The target is the UPF0346 protein SP_0947, with the sequence MRKSFYTWLMTERNPKSNSPKAILADLAFEESAFPKHTDDFDEVSRFLEEHASFSFNLGDFDSIWQEYLEH

The starting antibody Fv, numbered sequentially along each chain, is VH: EVQLVESGGGLVKPGGSLKLSCTASGFTFSRSHMSWVRQTPEKRLEWVAFIKGSGSKKYYPDTVKGRFTISRDNAENTLYLQMSSLKSEDTAIYYCARQYIAGMDYWGLGTTLTVSS VL: DIQMTQSPSSLSASLGGRVTITCKASQDIRRLLAWYQHKPGKGPRLLIHYASALGPGIPSRFSGSGSGRDYSFSISNLEPEDVATYYCLQTASLPSFGAGTKLELK

Computed backbone of the complex, before any changes:
């Protein structure tokens, strides 16, 4: 069974990096409402759209999701 | 090279309307979220609109909500700001800006709107 | 809405010197803060994003730090090209800017 997006993203946390992936990982870690048990792109994308703080701070979520799929 | 070029500014009377344009080049416009930001005569910067790359989500501050509409034409690489019911406090230099992670990285040179009797 | 209180409103400094500008948020903004340089006739230039990350092509004499509600921005080894107005921006909620700091040379 494939890891959830959140579970994978938490393995990608890097306190020395300011990459889009590392920033998203930090934001997701601090957001208690972040969907933690899904591998569905539409579910995660909808959450990011509905939470303005993520929308204003993501430049390229599709690229991060593609990296998840290839892992 | 990334370029953003605003146009359509001018002099308008209170209550009037004006549409600003911003043409984009040097990046994949349809994948980039975009904002409009204005600089007032007092040199304050104020964010006034945001639109997702797809156009599916838009945000505005209360100061312009209902009067300003952000839109985009991804086939023409163009961002728009339709402004109506203009007030003197809308006088500003208007910039289009590309959203980046935790900020906006490329801005145009601006186009000036003056709202005066 | 998140209010950003930027200090000072203006400052003067000598070439080769160091200046520090601060922004305080009305609530925790989780390091979602950027610093901009703005000169007349140009668009704002991104210097720092995510509180401390240098923007592309920005020299390391610009720096930022902070967390929670309290953020600082510094320029060391001041050059004539640094005469400008500087702004912080939070993006933790609907975006808002600090009031700006005008930097002049003595």
């Amino acid at each position: 069974m494939r890891k959830s997006f959140y579970t994978w993203l938490m393995t990608e946390r890097n306190p020395k990096s300011n990459s889009p992936k590392a920033i998203l990982a930090d934001l997701a870690f601090e957001e208690s409402a972040f969907p933690k048990h899904t591998d569905d792109f539409d579910e995660v994308s909808r959450f990011l759209e509905e939470h303005a703080s993520f929308s204003f701070n993501l430049g390229d979520f599709d690229s991060i999701w593609q990296e998840y799929l290839e892992h | 090279e990334v370029q953003l070029v605003e146009s359509g500014g001018g002099l308008v009377k209170p209550g009037g309307s004006l549409k600003l344009s911003c043409t984009a080049s040097g990046f994949t416009f349809s994948r980039s979220h975009m904002s409009w930001v204005r600089q007032t005569p007092e040199k304050r910067l104020e964010w006034v609109a945001f639109i997702k790359g797809s156009g599916s989500k838009k945000y505005y501050p209360d100061t312009v909500k209902g009067r300003f509409t952000i839109s985009r034409d991804n086939a023409e690489n163009t961002l728009y700001l339709q402004m109506s019911s203009l007030k003197s406090e809308d006088t500003a230099i208007y910039y289009c800006a590309r959203q980046y992670i935790a900020g906006m990285d490329y801005w145009g040179l601006g186009t000036t709107l003056t709202v005066s009797s | 809405d998140i209010q950003m209180t930027q200090s000072p409103s203006s400052l003067s400094a000598s070439l080769g010197g160091r200046v520090t500008i601060t922004c305080k948020a009305s609530q925790d903004i989780r390091r979602l803060l950027a610093w901009y340089q703005h000169k007349p006739g140009k668009g704002p230039r991104l210097l720092i994003h995510y509180a401390s990350a240098l923007g592309p092509g920005i020299p390391s004499r610009f720096s930022g730090s902070g967390s929670g509600r309290d953020y600082s921005f510094s320029i060391s080894n001041l050059e004539p090209e640094d005469v400008a107005t500087y702004y912080c921006l939070q993006t933790a909620s609907l975006p808002s800017f600090g009031a700006g700091t005008k930097l002049e040379l003595k």

All structures and changes in binding described here are computed predictions, untested by experiment.

What happens with heavy Arg31→His + Phe50→Tyr + Tyr59→Gln + light Thr91→Leu? Heavy Arg31 forms a salt bridge with target Asp60, while heavy Phe50 and Tyr59 together cover target Ala52, Ser55 and Phe56. Heavy Tyr59 also hydrogen-bonds to the target's Glu49 backbone, and light Thr91 to target Asn57.

Predicted affinity decreases sharply, and no binding position can be modelled reliably. Losing several polar links at once may be responsible. The starting design remains the template, the best design so far and the basis for the next step.

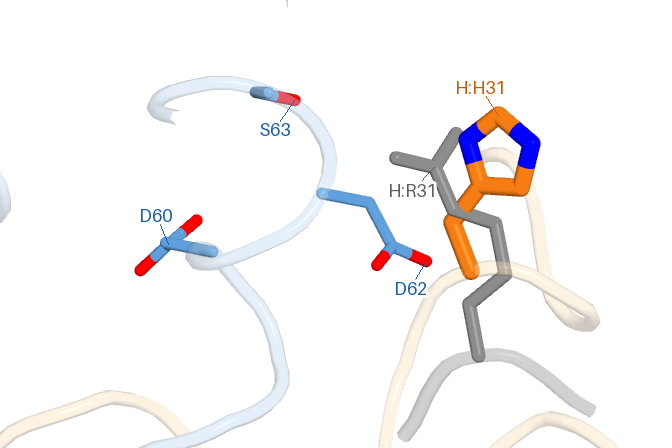
Heavy Arg31→His is shown near target Asp60 and Asp62, with the old side chain gray, the new one orange and target residues blue. Here and below, any dashes link polar atoms that lie close in one sampled model; a bond that most other predictions lack is treated as absent in the text.

How does heavy Ile101→Gln fare, given that the isoleucine rests against target Pro20 and Ile23?

Predicted affinity is about unchanged, and the template stays. Glutamine only grazes those residues, and the salt bridges from heavy Arg31 and Lys52 to target Asp60 and Glu49 disappear. The contacts do not explain why this costs so little.

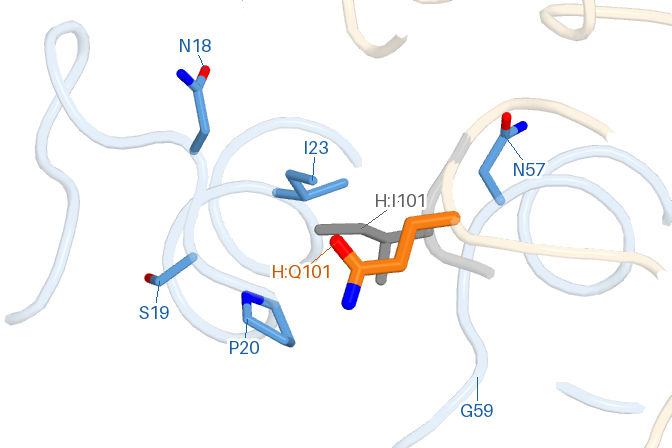
Heavy Ile101→Gln is shown with target Asn18, Pro20, Ile23 and Asn57.

What follows from light Tyr50→Glu + Leu94→Phe? The tyrosine lies against target Ile23 and hydrogen-bonds to Asp26, and the leucine touches target Phe56.

The pair is predicted to diminish binding greatly, leaving the antibody's placement uncertain. Glutamate would remove an aromatic surface and bring a negative charge near target Asp26, a plausible penalty, although the phenylalanine may contribute too.

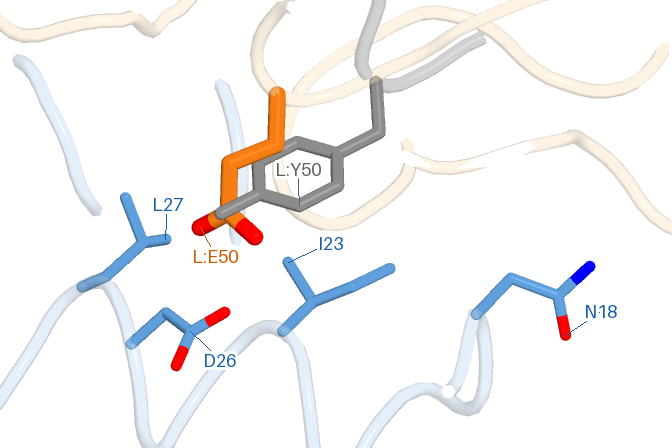
Light Tyr50→Glu appears beside target Ile23, Asp26 and Leu27.

What about light Arg30→Lys + Ser52→Asp + Ala92→Lys + Pro95→Phe? The arginine hydrogen-bonds to target Ser53, which the alanine just brushes. The proline sits against target Phe56, and light Ser52 has no lasting partner.

This design is superior by the score and becomes the template. Light Lys30 forms a salt bridge with target Glu30, and light Asp52 hydrogen-bonds to target Asn18, while light Lys92 and Phe95 make little contact. The antibody also shifts: heavy Trp47 and Phe50 leave target Phe56, and heavy Arg31 trades target Asp60 for Ser45, Leu58 and Asp62. The new polar links probably help, but no single substitution can be credited.

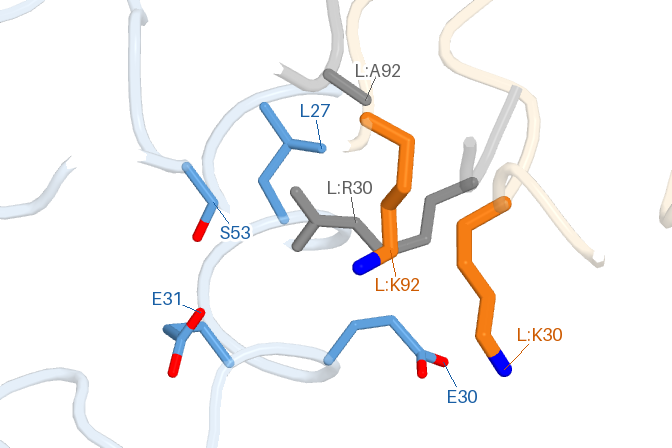
Light Arg30→Lys + Ala92→Lys are drawn with target Leu27, Glu30, Glu31 and Ser53.

How does the new template respond to heavy Tyr59→Lys + light Leu32→Phe? Here the tyrosine leans on target Ala52, and the leucine on target Leu27.

The substitutions are predicted to destabilize the complex severely, and no dependable structure emerges. Both disturb nonpolar contacts, one with a charge and the other with a rigid ring, so either could be the cause.

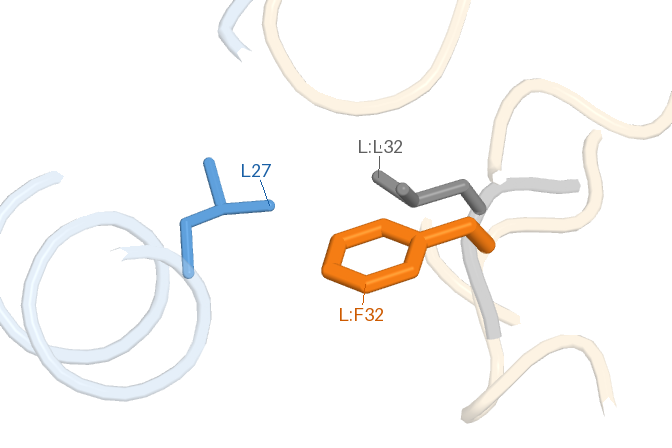
Light Leu32→Phe is shown next to target Leu27.

What is the effect of heavy Arg31→Tyr + Ile101→Pro + light Leu32→Tyr + Asp52→Ile? On the target, the arginine engages Ser45, Leu58 and Asp62, the isoleucine touches Pro20, Ile23 and Phe56, the leucine meets Leu27, and the aspartate bonds to Asn18.

The result is far inferior by the score. Heavy Tyr31 keeps the backbone hydrogen bond with target Leu58 and touches Gly59, but cannot form the salt bridge. Heavy Pro101 misses target Pro20, light Ile52 gives up the bond to target Asn18, and light Tyr32 still meets target Leu27. The lost polar contacts may account for part of the decline.

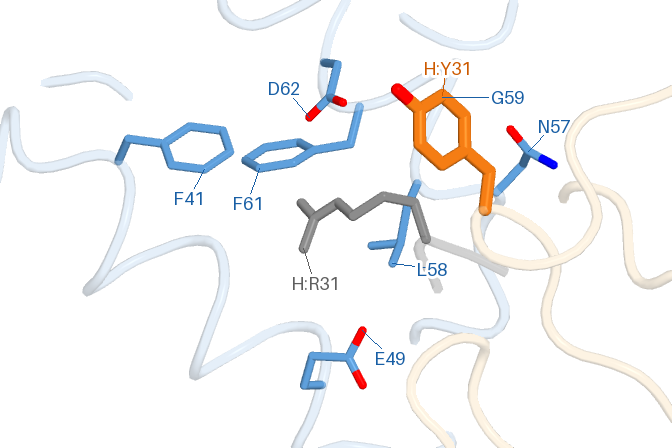
Heavy Arg31→Tyr is shown among target Leu58, Gly59 and Asp62.

What does light Leu32→Tyr do alone, replacing the leucine that touches target Leu27?

Predicted affinity decreases steeply, and the antibody has no well-defined position. This substitution is therefore damaging by itself and may have contributed to the previous result. Every design with an aromatic ring here has fared poorly, suggesting that this face of the target helix suits a smaller, aliphatic side chain.

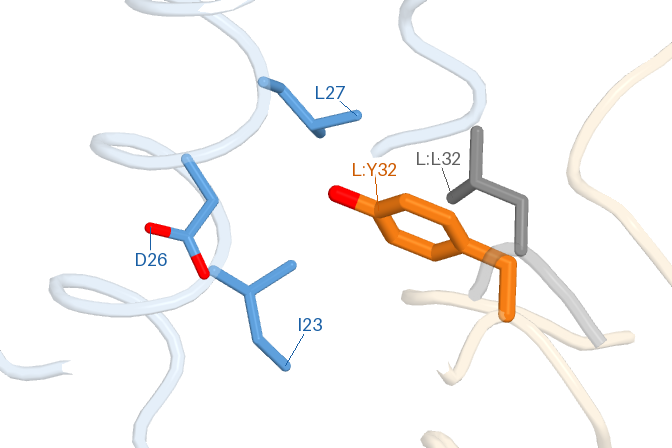
Light Leu32→Tyr appears with target Ile23, Asp26 and Leu27.

Where does heavy Tyr59→Gly + light Tyr50→Leu lead? The heavy tyrosine covers target Ala52, while the light one contacts target Ile23 and Asp26.

This step is predicted to diminish binding heavily, with no trustworthy model of the contacts. Glycine has no side chain to pack, and leucine has no hydroxyl to offer target Asp26. Either loss might matter.

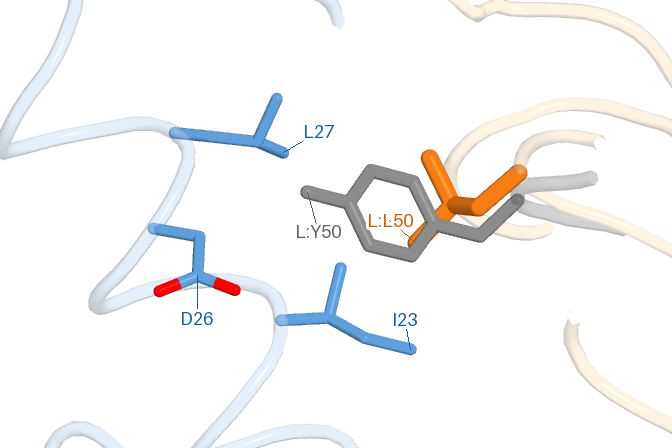
Light Tyr50→Leu is drawn beside target Ile23, Asp26 and Leu27.

How does heavy Lys52→Glu + Lys57→Tyr + Ile101→Leu + light Lys30→Arg compare with the template? Heavy Lys52 lies along target Glu49 and hydrogen-bonds to the backbone of Leu48, His51 and Phe54. Heavy Lys57 touches target Glu50, heavy Ile101 meets target Pro20, Ile23 and Phe56, and light Lys30 pairs with target Glu30.

By the score it is greatly inferior, and its binding geometry is unresolved. Heavy Lys52→Glu is a natural suspect, though it is not tested alone. Lysine can donate hydrogen bonds to backbone carbonyls, whereas a carboxylate cannot and would also face an acidic stretch of the target.

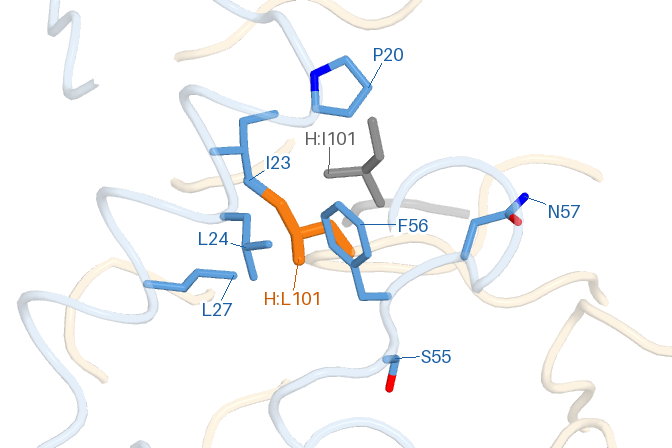
Heavy Ile101→Leu is shown with target Pro20, Ile23 and Phe56.

What comes of heavy Gly53→Leu + light Leu32→Tyr? The glycine's backbone hydrogen-bonds to target Glu49, and light Leu32 adjoins target Leu27.

The pair is predicted to destabilize the complex strongly, and no clear arrangement is found. Since the light substitution does this alone, the step says little about leucine at heavy position 53.

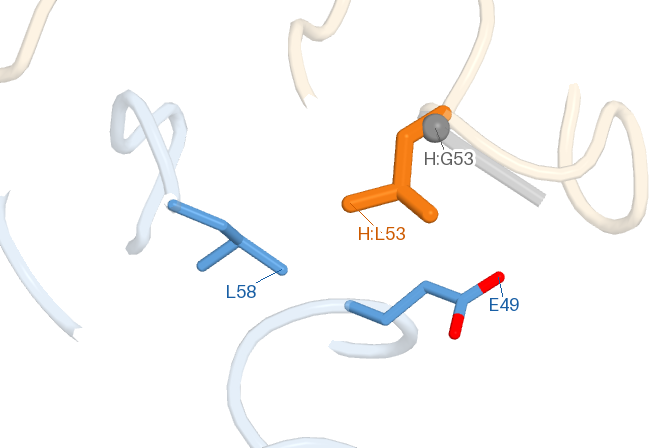
Heavy Gly53→Leu appears near target Glu49 and Leu58.

What does heavy Ser56→His do, where the serine hydrogen-bonds to the backbone of target Glu49?

It is predicted to boost binding and is carried into the template. The histidine has no persistent target contact, and heavy Gly53 loses its bond to target Glu49, but heavy Tyr100 gains a backbone-to-backbone hydrogen bond with target Asn57. The benefit may be indirect, through a small resettling of the loops.

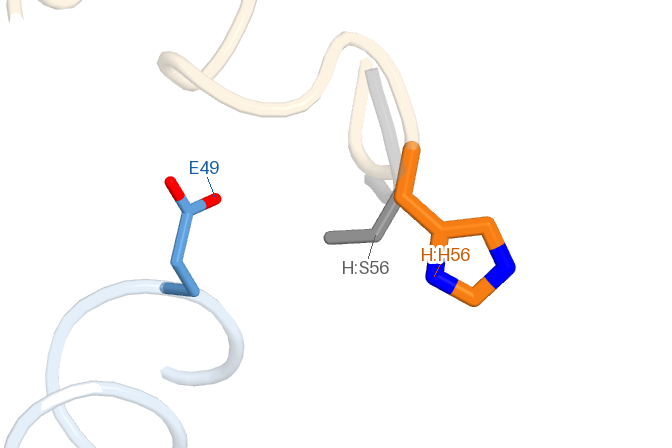
Heavy Ser56→His is shown with target Glu49.

How does heavy Tyr100→Phe + Ala102→Ser + light Asp52→Ser + Leu94→Gly turn out? The tyrosine's backbone bonds to target Asn57 and the aspartate to target Asn18, while the other two have no consistent target partner.

Predicted affinity decreases by a wide margin. Light Ser52 preserves the bond to target Asn18, but heavy Phe100 only skims target Asn57 and Asp60, and light Lys30 loses its salt bridge to target Glu30. These losses may reflect altered loop shapes, which even residues without target contacts can influence.

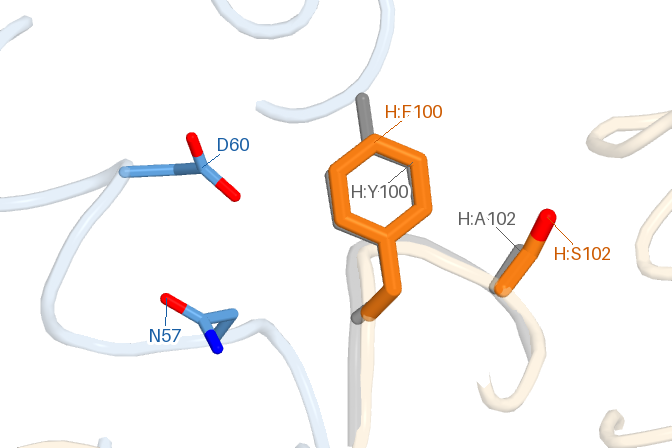
Heavy Tyr100→Phe + Ala102→Ser are drawn with target Asn57 and Asp60.

What results from heavy Gly53→Tyr + Lys57→Glu + Tyr100→Thr + light Asp52→Thr? On the target, the glycine lightly touches Glu49, the lysine rests on Glu50, and the tyrosine and aspartate bond to Asn57 and Asn18 respectively.

The combination is predicted to diminish binding drastically, and its contacts cannot be assigned. Repulsion between the new glutamate and target Glu50 is one possible cause, and crowding where the glycine was is another.

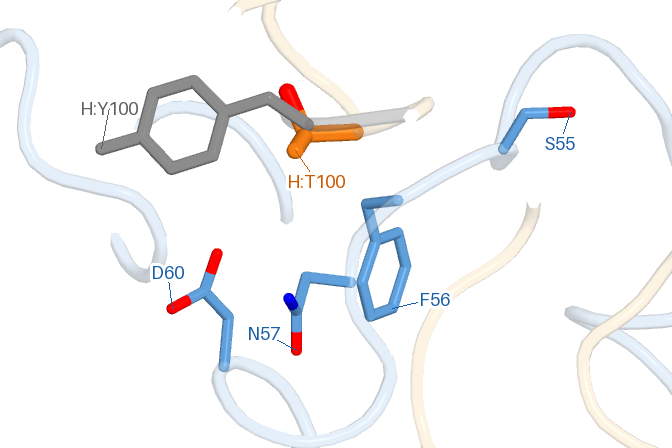
Heavy Tyr100→Thr appears with target Ser55, Phe56, Asn57 and Asp60.

What happens with heavy Ser32→Phe + light Asp52→Gln? The serine scarcely reaches target Asn57, and the aspartate hydrogen-bonds to target Asn18.

The pair is predicted to stabilize the complex, and both join the template. Heavy Phe32 lies against target Asn57 and Gly59, while light Gln52 retains the bond to target Asn18. Heavy Gly53 regains its bond to target Glu49, heavy Tyr100 takes over a bond to target Asn57 from heavy Gln99, and heavy Arg31 releases target Ser45. A flat ring plausibly suits the exposed backbone around a glycine, although the two substitutions are not tested separately.

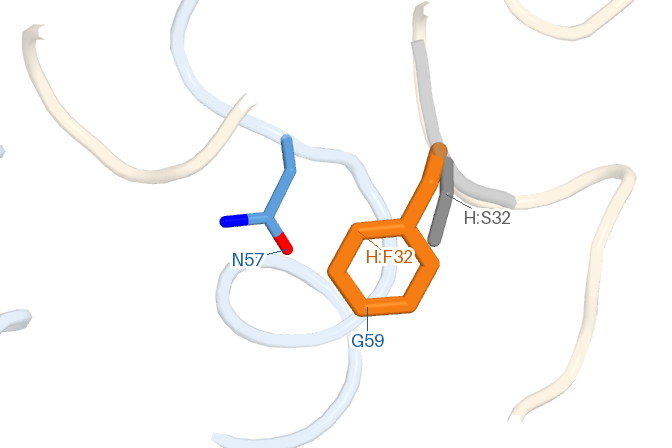
Heavy Ser32→Phe is shown beside target Asn57 and Gly59.

How does heavy His33→Asn + Phe50→Lys + Gly53→Tyr + light Leu94→Gly fare? On the target, the histidine contacts Ser55 and Leu58 and bonds to the Phe56 backbone. The phenylalanine also meets target Ser55, the glycine bonds to Glu49, and the leucine grazes Ala52.

This variant is far inferior by the score. Heavy Lys50 bonds to target Ser55 and heavy Tyr53 reaches target Leu58, but heavy Asn33 makes only faint contact and light Gly94 none that lasts. Heavy Arg31 and Phe32 also lose their links to target Gly59, and heavy Ser54 its backbone bond to target Glu49. The new contacts apparently cannot offset a looser fit along the target loop.

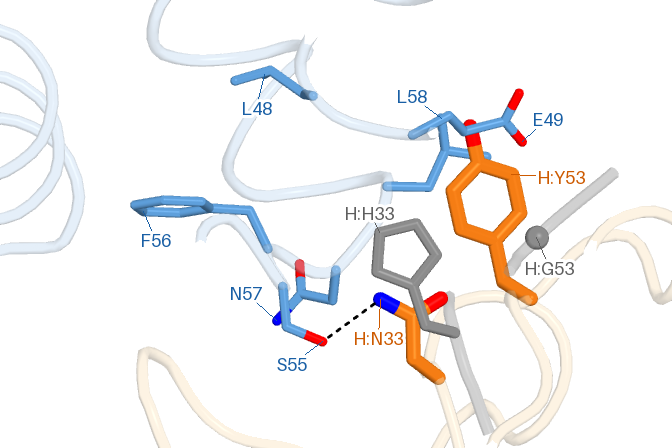
Heavy His33→Asn + Gly53→Tyr are drawn with target Glu49, Ser55, Phe56 and Leu58.

The best design overall carries heavy Ser32→Phe + Ser56→His + light Arg30→Lys + Ser52→Gln + Ala92→Lys + Pro95→Phe. It is far superior to the start by the score, and its interface is modelled with confidence. Its sequence is VH: EVQLVESGGGLVKPGGSLKLSCTASGFTFSRFHMSWVRQTPEKRLEWVAFIKGSGHKKYYPDTVKGRFTISRDNAENTLYLQMSSLKSEDTAIYYCARQYIAGMDYWGLGTTLTVSS VL: DIQMTQSPSSLSASLGGRVTITCKASQDIKRLLAWYQHKPGKGPRLLIHYAQALGPGIPSRFSGSGSGRDYSFSISNLEPEDVATYYCLQTKSLFSFGAGTKLELK

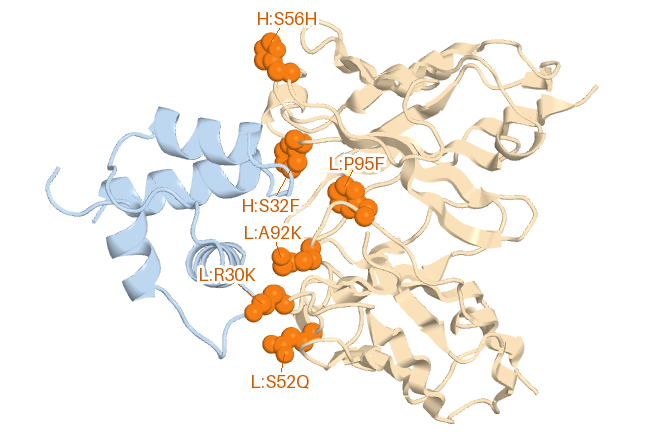
The whole final complex shows the target in pale blue and the binder in pale orange, with side chains that differ from the start as orange spheres.

The predictions favor a heavy chain that follows the target from Leu48 to Asp62 and hydrogen-bonds to its backbone. Positive side chains suit the acidic ends of this stretch: heavy Lys52 and Lys57 near target Glu49 and Glu50, and heavy Arg31 at target Asp62. Between them, the rings of heavy Phe32, His33, Phe50 and Tyr59 supply packing, and the backbone of heavy Tyr100 holds target Asn57. Histidine is preferred to serine at heavy position 56, despite making no lasting contact.

Along the target's Asn18 to Glu30 stretch, the favored light chain offers a hydrogen-bonding side chain at position 52, tyrosine at 50, leucine at 32 and lysine at 30. Heavy Ile101 adds nonpolar contact, though glutamine is tolerated there in the starting design.

The clearest thing to avoid is tyrosine at light position 32, and probably phenylalanine too. With less certainty, because the substitutions come in groups, the predictions also disfavor acidic residues facing target Asp26, Glu49 or Glu50, bulky replacements for heavy Gly53, and the loss of heavy Tyr59 or light Tyr50.